Interviewer: The target is an AsnC family transcriptional regulator from Paracoccaceae.

Target sequence: MRPVFVQFRCIPGKTYEVADAIYDREIVSELYSTSGDYDLIAKIYIPEDRDVGHYLSENLFDIPGISRTLTTMTFKAF

Starting binder: GFDDLLDAESRREVRRFLRELAKFDPRLARRVRREILAYLRAGYNLTLILAYPDYDPDDPGGGPRPEVRIIVH

Folding the sequences together gives this model.
Amino acid sequence: MRPVFVQFRCIPGKTYEVADAIYDREIVSELYSTSGDYDLIAKIYIPEDRDVGHYLSENLFDIPGISRTLTTMTFKAF
Amino acid sequence: GFDDLLDAESRREVRRFLRELAKFDPRLARRVRREILAYLRAGYNLTLILAYPDYDPDDPGGGPRPEVRIIVH
């Protein structure tokens, strides 16, 4: 499992509904409300053998009420 | 190549980063690969960050430009 961070902008009035749906997918280790251009940030664990984009699309991006996303991936070369 | 510069885990990390970037822009991925090699040959450790707005795995080149960041340690 490796972490990916996803920020969500929600349709006005839908933020609680979207947050509940995100939690129900049971792939989120942490979820926070944010201020600014996005409403929510989630830390998502991705199976090592899955493509990040397809995994997120299949399990997360189908939730109604999401207007924008930002997917942040980090990689270390130490 | 990376084989002389990084252990197996770090090589896997760099290759994953470049594969994700190449989905958007293969020419950019090749340029960034050369930059990564130059930093590694100079003895630096790196953190690589890739942020995709409105990521669509079925049309990665059709979306907004991702942010690419190389943090040099």
């Amino acid at each position: 499992m490796r972490p990916v961070f996803v920020q969500f902008r929600c349709i006005p009035g839908k933020t609680y509904e979207v947050a509940d749906a995100i939690y129900d997918r049971e792939i989120v280790s942490e979820l926070y409300s944010t201020s600014g251009d996005y409403d929510l940030i989630a830390k998502i664990y991705i199976p090592e053998d899955r493509d990040v984009g397809h995994y997120l699309s299949e399990n997360l991006f189908d939730i109604p009420g999401i207007s924008r996303t930002l997917t942040t991936m980090t990689f270390k070369a130490f | 190549g990376f084989d002389d510069l990084l252990d197996a885990e770090s090589r896997r990390e760099v290759r994953r980063f470049l594969r994700e970037l190449a989905k958007f822009d293969p020419r950019l991925a090749r340029r960034v690969r050369r930059e990564i090699l130059a930093y590694l040959r100079a003895g630096y450790n790196l953190t690589l960050i890739l942020a995709y707005p409105d990521y669509d795995p079925d049309d990665p080149g059709g979306g907004p430009r991702p942010e690419v960041r190389i943090i040099v340690h």

Designer: Every structure and every effect on binding here is computed, not measured.

Interviewer: The first step changes the binder's Glu20 to Val and Leu48 to Ile. What happens?

Designer: Predicted binding is far weaker, and the variant has no reliable placement. In the starting design, Glu20 on the first helix lies against the target's Met73, while Leu48 on the first strand pairs backbones with the target's Phe75 and rests against it. Ile branches closer to the backbone and may fit less well, but either edit could be responsible.

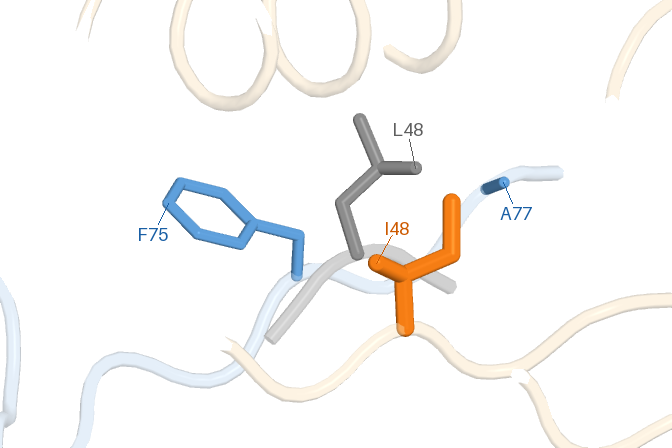
Leu48 to Ile near the target's Phe75 and Ala77, with the old side chain gray, the new one orange and target residues blue. Each close-up shows one of several predicted models, with close polar atoms joined by dashes; the text goes by what most predictions agree on, which may be fewer bonds.

Interviewer: What about Asp7 to Ser with Tyr52 to Ile?

Designer: The pair is favored by the calculation and becomes the parent. Loop position 7 only grazes the target's Phe78, before and after. Ile52 keeps the strand's backbone hydrogen bond to the target's Thr71 but gives up Tyr's contact with Met73, and the binder's Ala51 eases away from the target's Thr72. Ile generally suits strands, though the contacts don't explain the gain.

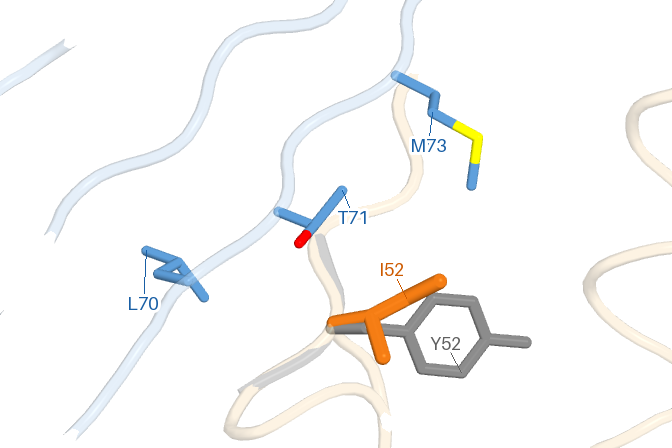
Tyr52 to Ile beside the target's Leu70, Thr71 and Met73.

Interviewer: And Pro53 to Ala with Asp58 to Glu?

Designer: Computed binding goes down. Pro53, on the strand, sits against the target's Leu70, which the smaller Ala hardly reaches. Glu58 in the loop gains a hydrogen bond to the target's His54, but the binder's Leu6, Ser10 and Glu20 lose contacts elsewhere. Those losses may outweigh the new bond.

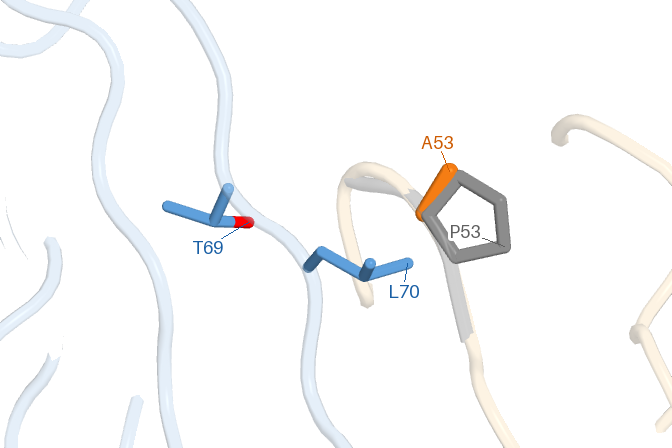
Pro53 to Ala near the target's Thr69 and Leu70.

Interviewer: How do Leu50 to Arg and Pro53 to Lys fare?

Designer: They rank far worse, with no trustworthy complex. Leu50 pairs its backbone with the target's Met73 and lies against that residue, while Pro53 meets the target's Leu70. Both edits put a charge at a nonpolar contact, which is probably costly.

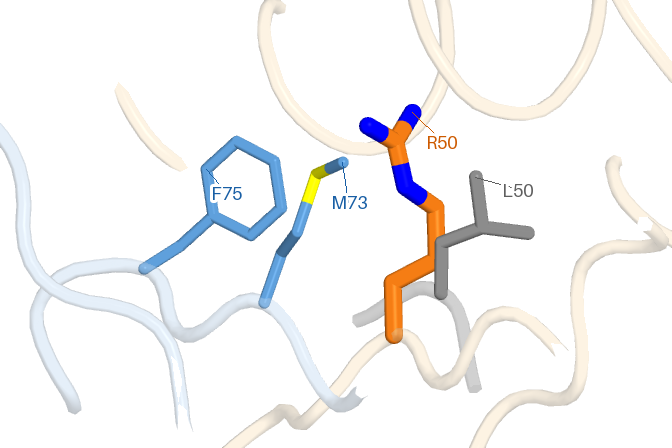
Leu50 to Arg by the target's Met73 and Phe75.

Interviewer: Next, Leu48 to Glu and Leu50 to Met?

Designer: This is expected to be a far weaker binder, and its position is uncertain. These strand leucines cover the target's Phe75 and Met73. Met stays nonpolar, whereas Glu brings a carboxylate beside an aromatic ring, so Glu is the likelier problem, though the step doesn't separate them.

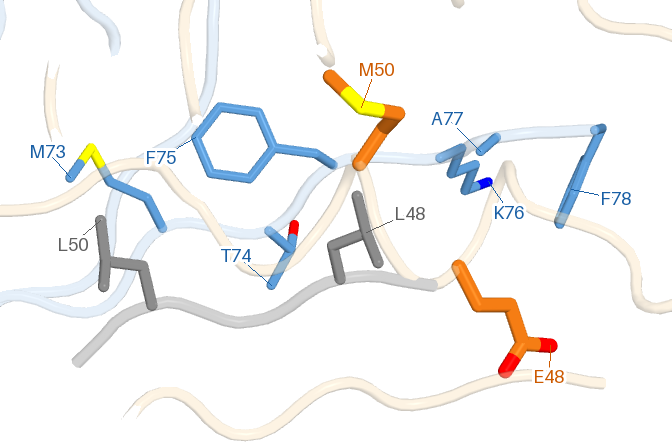
Leu48 to Glu and Leu50 to Met, laid onto the parent's pose along the target's Met73 to Phe78.

Interviewer: What comes of Asn45 to Ser with Leu50 to Arg?

Designer: The calculation strongly disfavors it and finds no dependable arrangement. In the parent, Asn45 on the strand leans on the target's Phe78, and Ser offers less surface. Arg50 is common to both this variant and an earlier large drop, suggesting that a charge beside the target's Met73 is unwelcome.

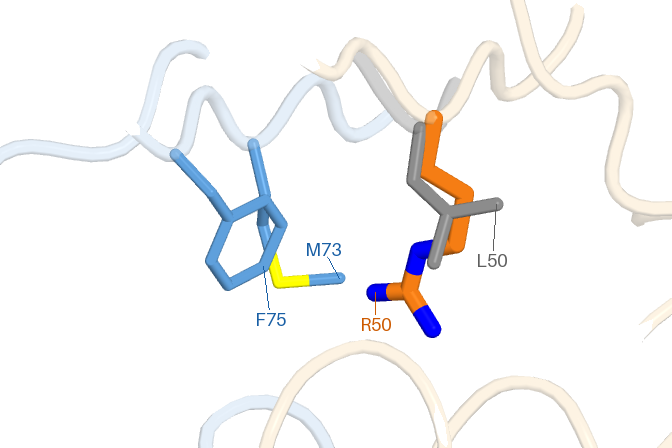
Leu50 to Arg, laid onto the parent's pose near the target's Met73 and Phe75.

Interviewer: And Phe17 to Lys with Asp58 to Glu?

Designer: Computed binding falls sharply, leaving no credible pose. Phe17 reaches from the helix to the target's Phe75, and Lys trades that aromatic contact for a charge. Asp58 only brushes the target's His54, and Glu58 has already appeared in a variant that stays docked, so I suspect Lys17.

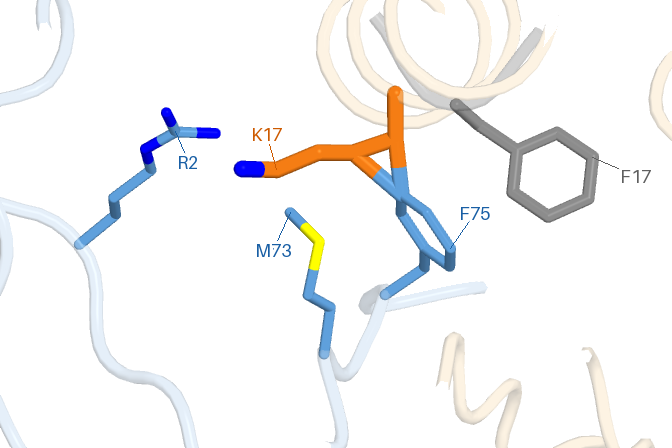
Phe17 to Lys near the target's Arg2, Met73 and Phe75.

Interviewer: What about Ser10 to Gly and Ala51 to Arg?

Designer: Predicted binding is stronger, and both edits carry forward into the new parent. Ala51 scarcely reaches the target, whereas Arg extends from the strand across its Leu70 and Thr72, plausibly using its long hydrocarbon stem. Gly10 in the helix loses Ser's hydrogen bond to the target's Phe78 backbone, but the binder's Ser7 now bonds there, and its Glu13 settles against the target's Lys76. Either edit could contribute.

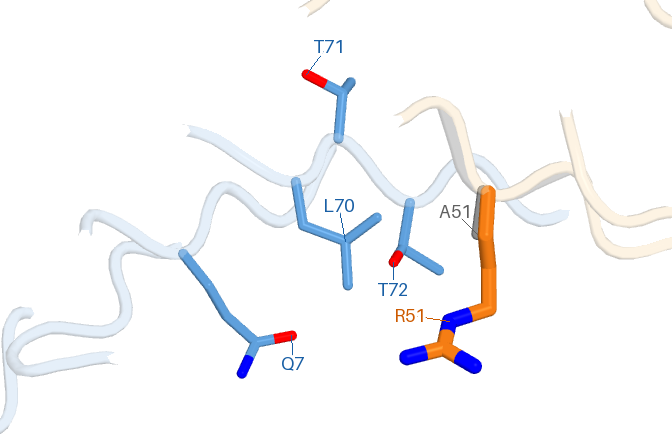
Ala51 to Arg with the target's Gln7, Leu70, Thr71 and Thr72.

Interviewer: From that parent, Phe17 to His and Asp58 to Ser?

Designer: The variant ranks far worse and cannot be placed with confidence. His keeps a ring, but a smaller, more polar one. Since Asp58 makes so little contact, this again hints that the target's Phe75 needs a hydrophobic partner at binder position 17.

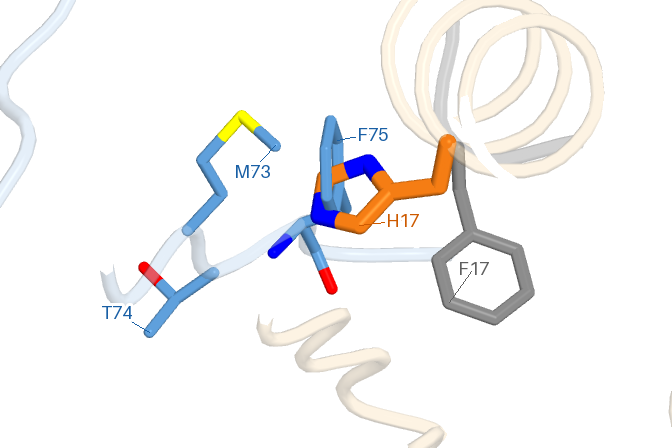
Phe17 to His, laid onto the parent's pose by the target's Met73, Thr74 and Phe75.

Interviewer: How about Arg51 to Lys with Pro57 to Lys?

Designer: That is expected to be a weaker binder. Lys51 keeps the target's Thr72 but loses Leu70. Pro57 in the loop rests on the target's helix at Gly53, His54 and Ser57, whereas Lys57 moves to the target's Ile11 and Ser67. The binder's Asp54 also loses its salt bridge to the target's Arg68 and meets Phe61. Proline's rigidity may be what holds the loop in place.

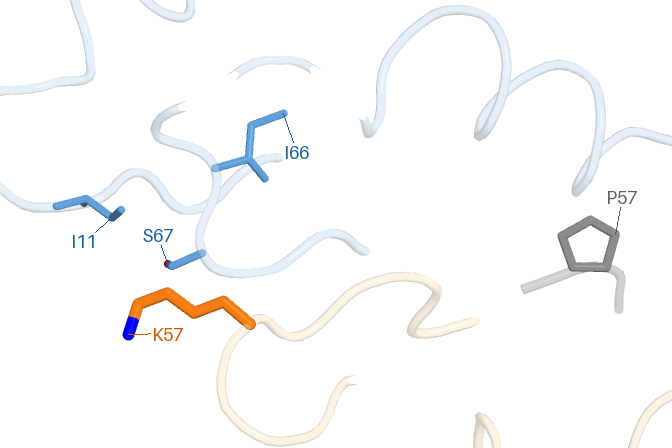
Pro57 to Lys, with the old binder laid onto the new pose near the target's Ile11, Ile66 and Ser67.

Interviewer: And Leu6 to Met with Leu46 to Arg?

Designer: Predicted binding is much weaker, with no convincing placement. Leu6 in the loop nestles against the target's Ala77 and Phe78. Leu46 on the strand bonds to Ala77 through its backbone, which Arg could also do, so the contacts give no clear cause. A charge there might disturb the binder's own packing.

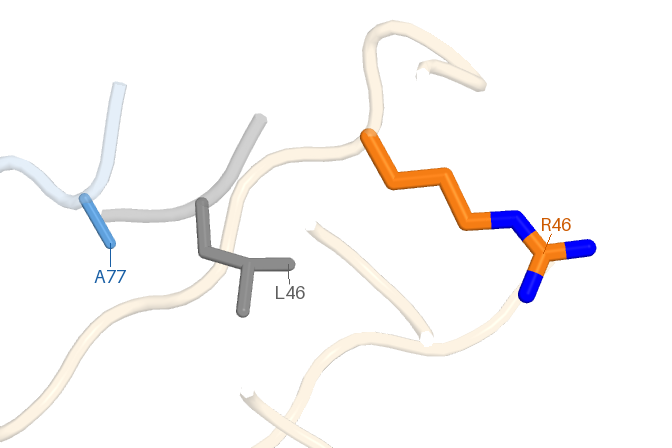
Leu46 to Arg, laid onto the parent's pose beside the target's Ala77.

Interviewer: What do Glu13 to Trp and Leu48 to Met do?

Designer: Computed binding goes down. On the helix, Trp13 touches the target's Arg2 and Phe75 but loses Glu's contact with Lys76, including the hydrogen bond to its backbone. Met48 preserves the pairing with Phe75 and also reaches the target's Ala77, while the binder's Asn45 leaves Phe78. The added nonpolar contact apparently doesn't repay the losses.

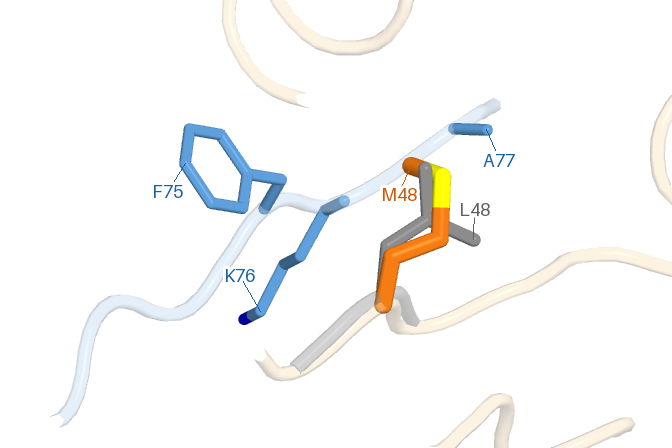
Leu48 to Met with the target's Phe75, Lys76 and Ala77.

Interviewer: Then Asn45 to Pro and Pro57 to Ala?

Designer: They are strongly disfavored by the calculation. Pro45 still meets the target's Phe78, though proline can strain a strand. Ala57 leaves the target's helix for Ser67, and the binder's Asp54 again loses the target's Arg68. Such different side chains as Lys and Ala accompany a similar shift, which points to the missing proline.

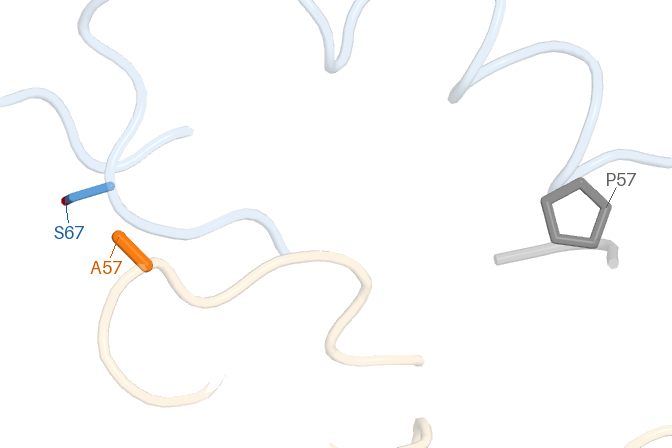
Pro57 to Ala, with the old binder laid onto the new pose by the target's Ser67.

Interviewer: What about Lys23 to Asn with Leu50 to Asn?

Designer: The pair ranks far worse, and the docking is unresolved. Lys23 on the helix forms a salt bridge with the target's Asp51, which neutral Asn cannot replace. Asn50 puts a polar amide where Leu covers the target's Met73. Both could hurt.

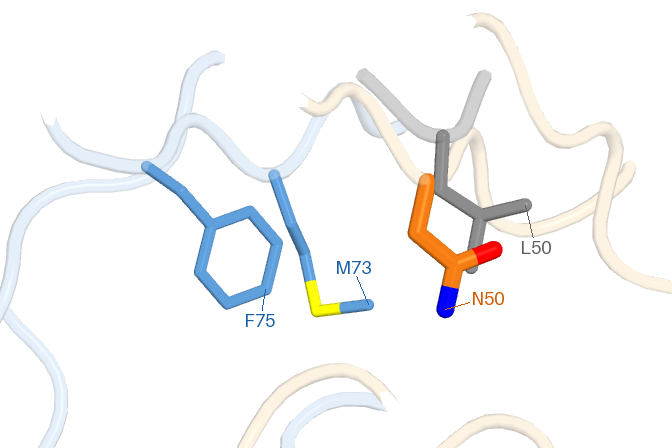
Leu50 to Asn near the target's Met73 and Phe75.

Interviewer: And Ser7 to Asn with Asn45 to Arg?

Designer: Predicted binding is essentially unchanged, and the parent stays. Asn7 loses Ser's hydrogen bonding to the target's Phe78 backbone, while Arg45 maintains contact with that residue. Either Ser7's bonding matters little, or Arg, which pairs well with aromatic rings, compensates.

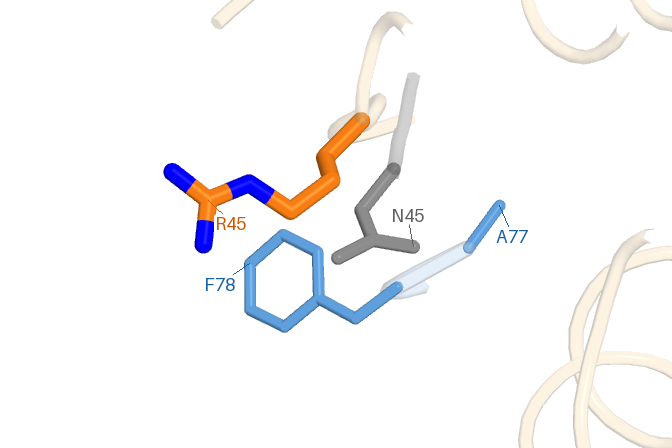
Asn45 to Arg beside the target's Ala77 and Phe78.

Interviewer: How does Ser7 to Asp with Pro57 to Glu do?

Designer: Computed binding drops a long way. Asp7 gives up hydrogen bonding to the target's Phe78, the end of the chain, whose carboxylate might repel it. Glu57 shifts to the target's Ser67, and the salt bridge from the binder's Asp54 to the target's Arg68 breaks, as with the other replacements of this proline.

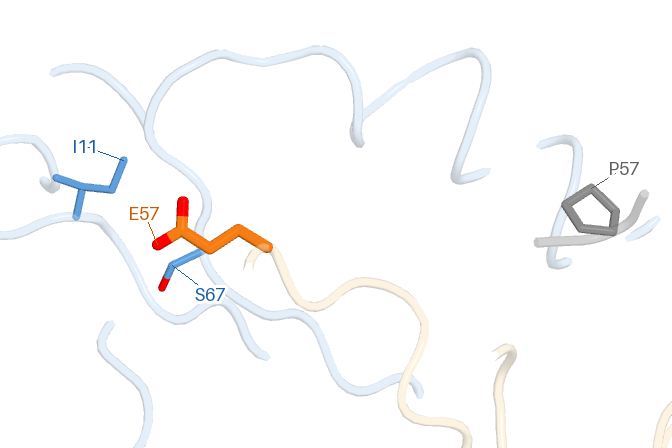
Pro57 to Glu, with the old binder laid onto the new pose near the target's Ile11 and Ser67.

Interviewer: What about Glu13 to Arg and His73 to Gln?

Designer: Predicted binding is weaker. Arg13 retains the target's Phe75 and the bond to the Lys76 backbone but no longer lies against Lys76, perhaps because both are positive. Gln73, on the binder's second strand, loses a faint contact with the target's Phe78. The binder's Val14 leaves the target's Ala77, while its Ile52 gains Met73, so no single cause stands out.

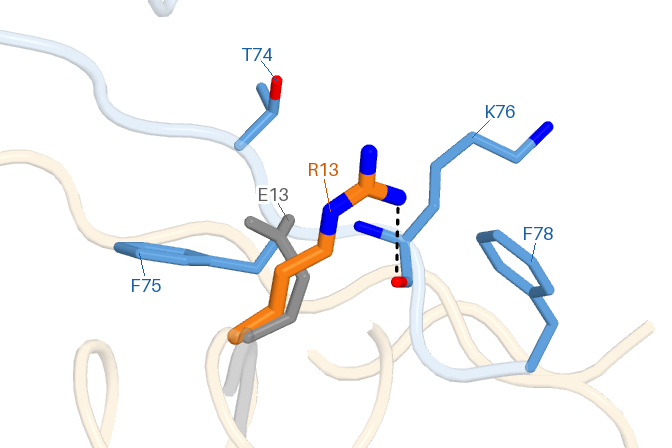
Glu13 to Arg with the target's Thr74, Phe75, Lys76 and Phe78.

Interviewer: And Glu20 to Trp with Leu50 to Thr?

Designer: This is expected to be a much weaker binder, without a reliable pose. Both original residues touch the target's Met73. Trp removes a negative charge near the target's Asp51 but adds considerable bulk, and the short, polar Thr probably covers Met73 poorly.

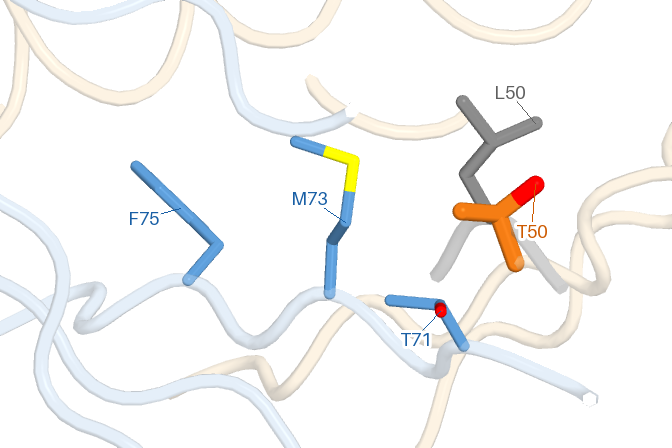
Leu50 to Thr near the target's Thr71, Met73 and Phe75.

Interviewer: What of Lys23 to Phe with Leu46 to Glu?

Designer: It ranks far worse, and no clear complex emerges. Phe23 cannot form the salt bridge to the target's Asp51, and Glu46 puts a charge where the strand pairs with the target's Ala77. Their effects can't be separated.

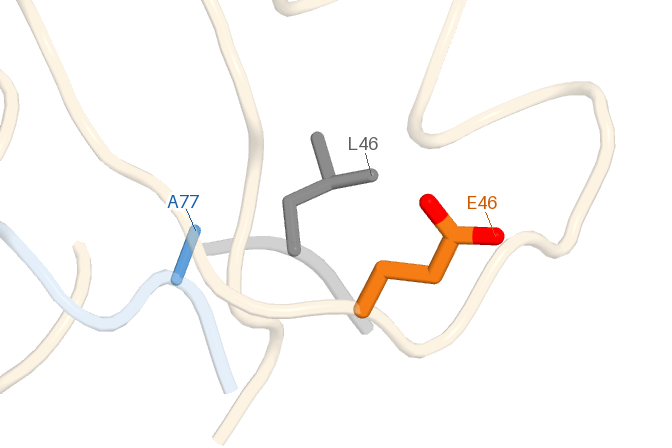
Leu46 to Glu, laid onto the parent's pose by the target's Ala77.

Interviewer: Which design is best overall?

Designer: The one carrying Asp7 to Ser, Ser10 to Gly, Ala51 to Arg and Tyr52 to Ile. It ranks far better than the start, with a confidently predicted interface.

Its sequence: GFDDLLSAEGRREVRRFLRELAKFDPRLARRVRREILAYLRAGYNLTLILRIPDYDPDDPGGGPRPEVRIIVH

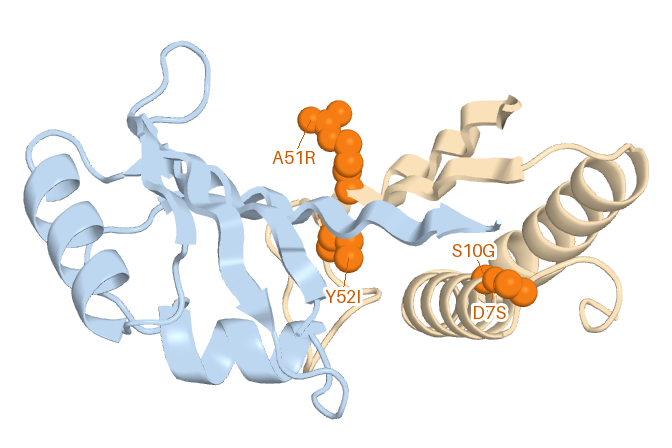
The final complex, with the target pale blue, the binder pale orange and side chains that differ from the start as orange spheres.

Interviewer: So what does this target want from a binder?

Designer: The predictions favor a strand whose backbone pairs, through binder positions 46, 48, 50, 52 and 54, with the target's Ala77, Phe75, Met73, Thr71 and Thr69. They favor hydrophobic cover for Phe75 and Met73 from the binder's Phe17, Leu48 and Leu50, with Leu kept at 46. The binder's Arg51 and Pro53 suit the target's Leu70, and its Glu13 suits Lys76. Salt bridges from the binder's Lys23 to the target's Asp51, and from Asp54 to the target's Arg68, are worth keeping, as is Pro57 against the target's helix.

The calculations argue against charged or polar side chains at binder positions 17, 46, 48 and 50, and against replacing Pro57. Even nonpolar swaps at 48 and 50 appear only in variants that rank worse. Since the edits all come in pairs, each single-position preference remains an inference.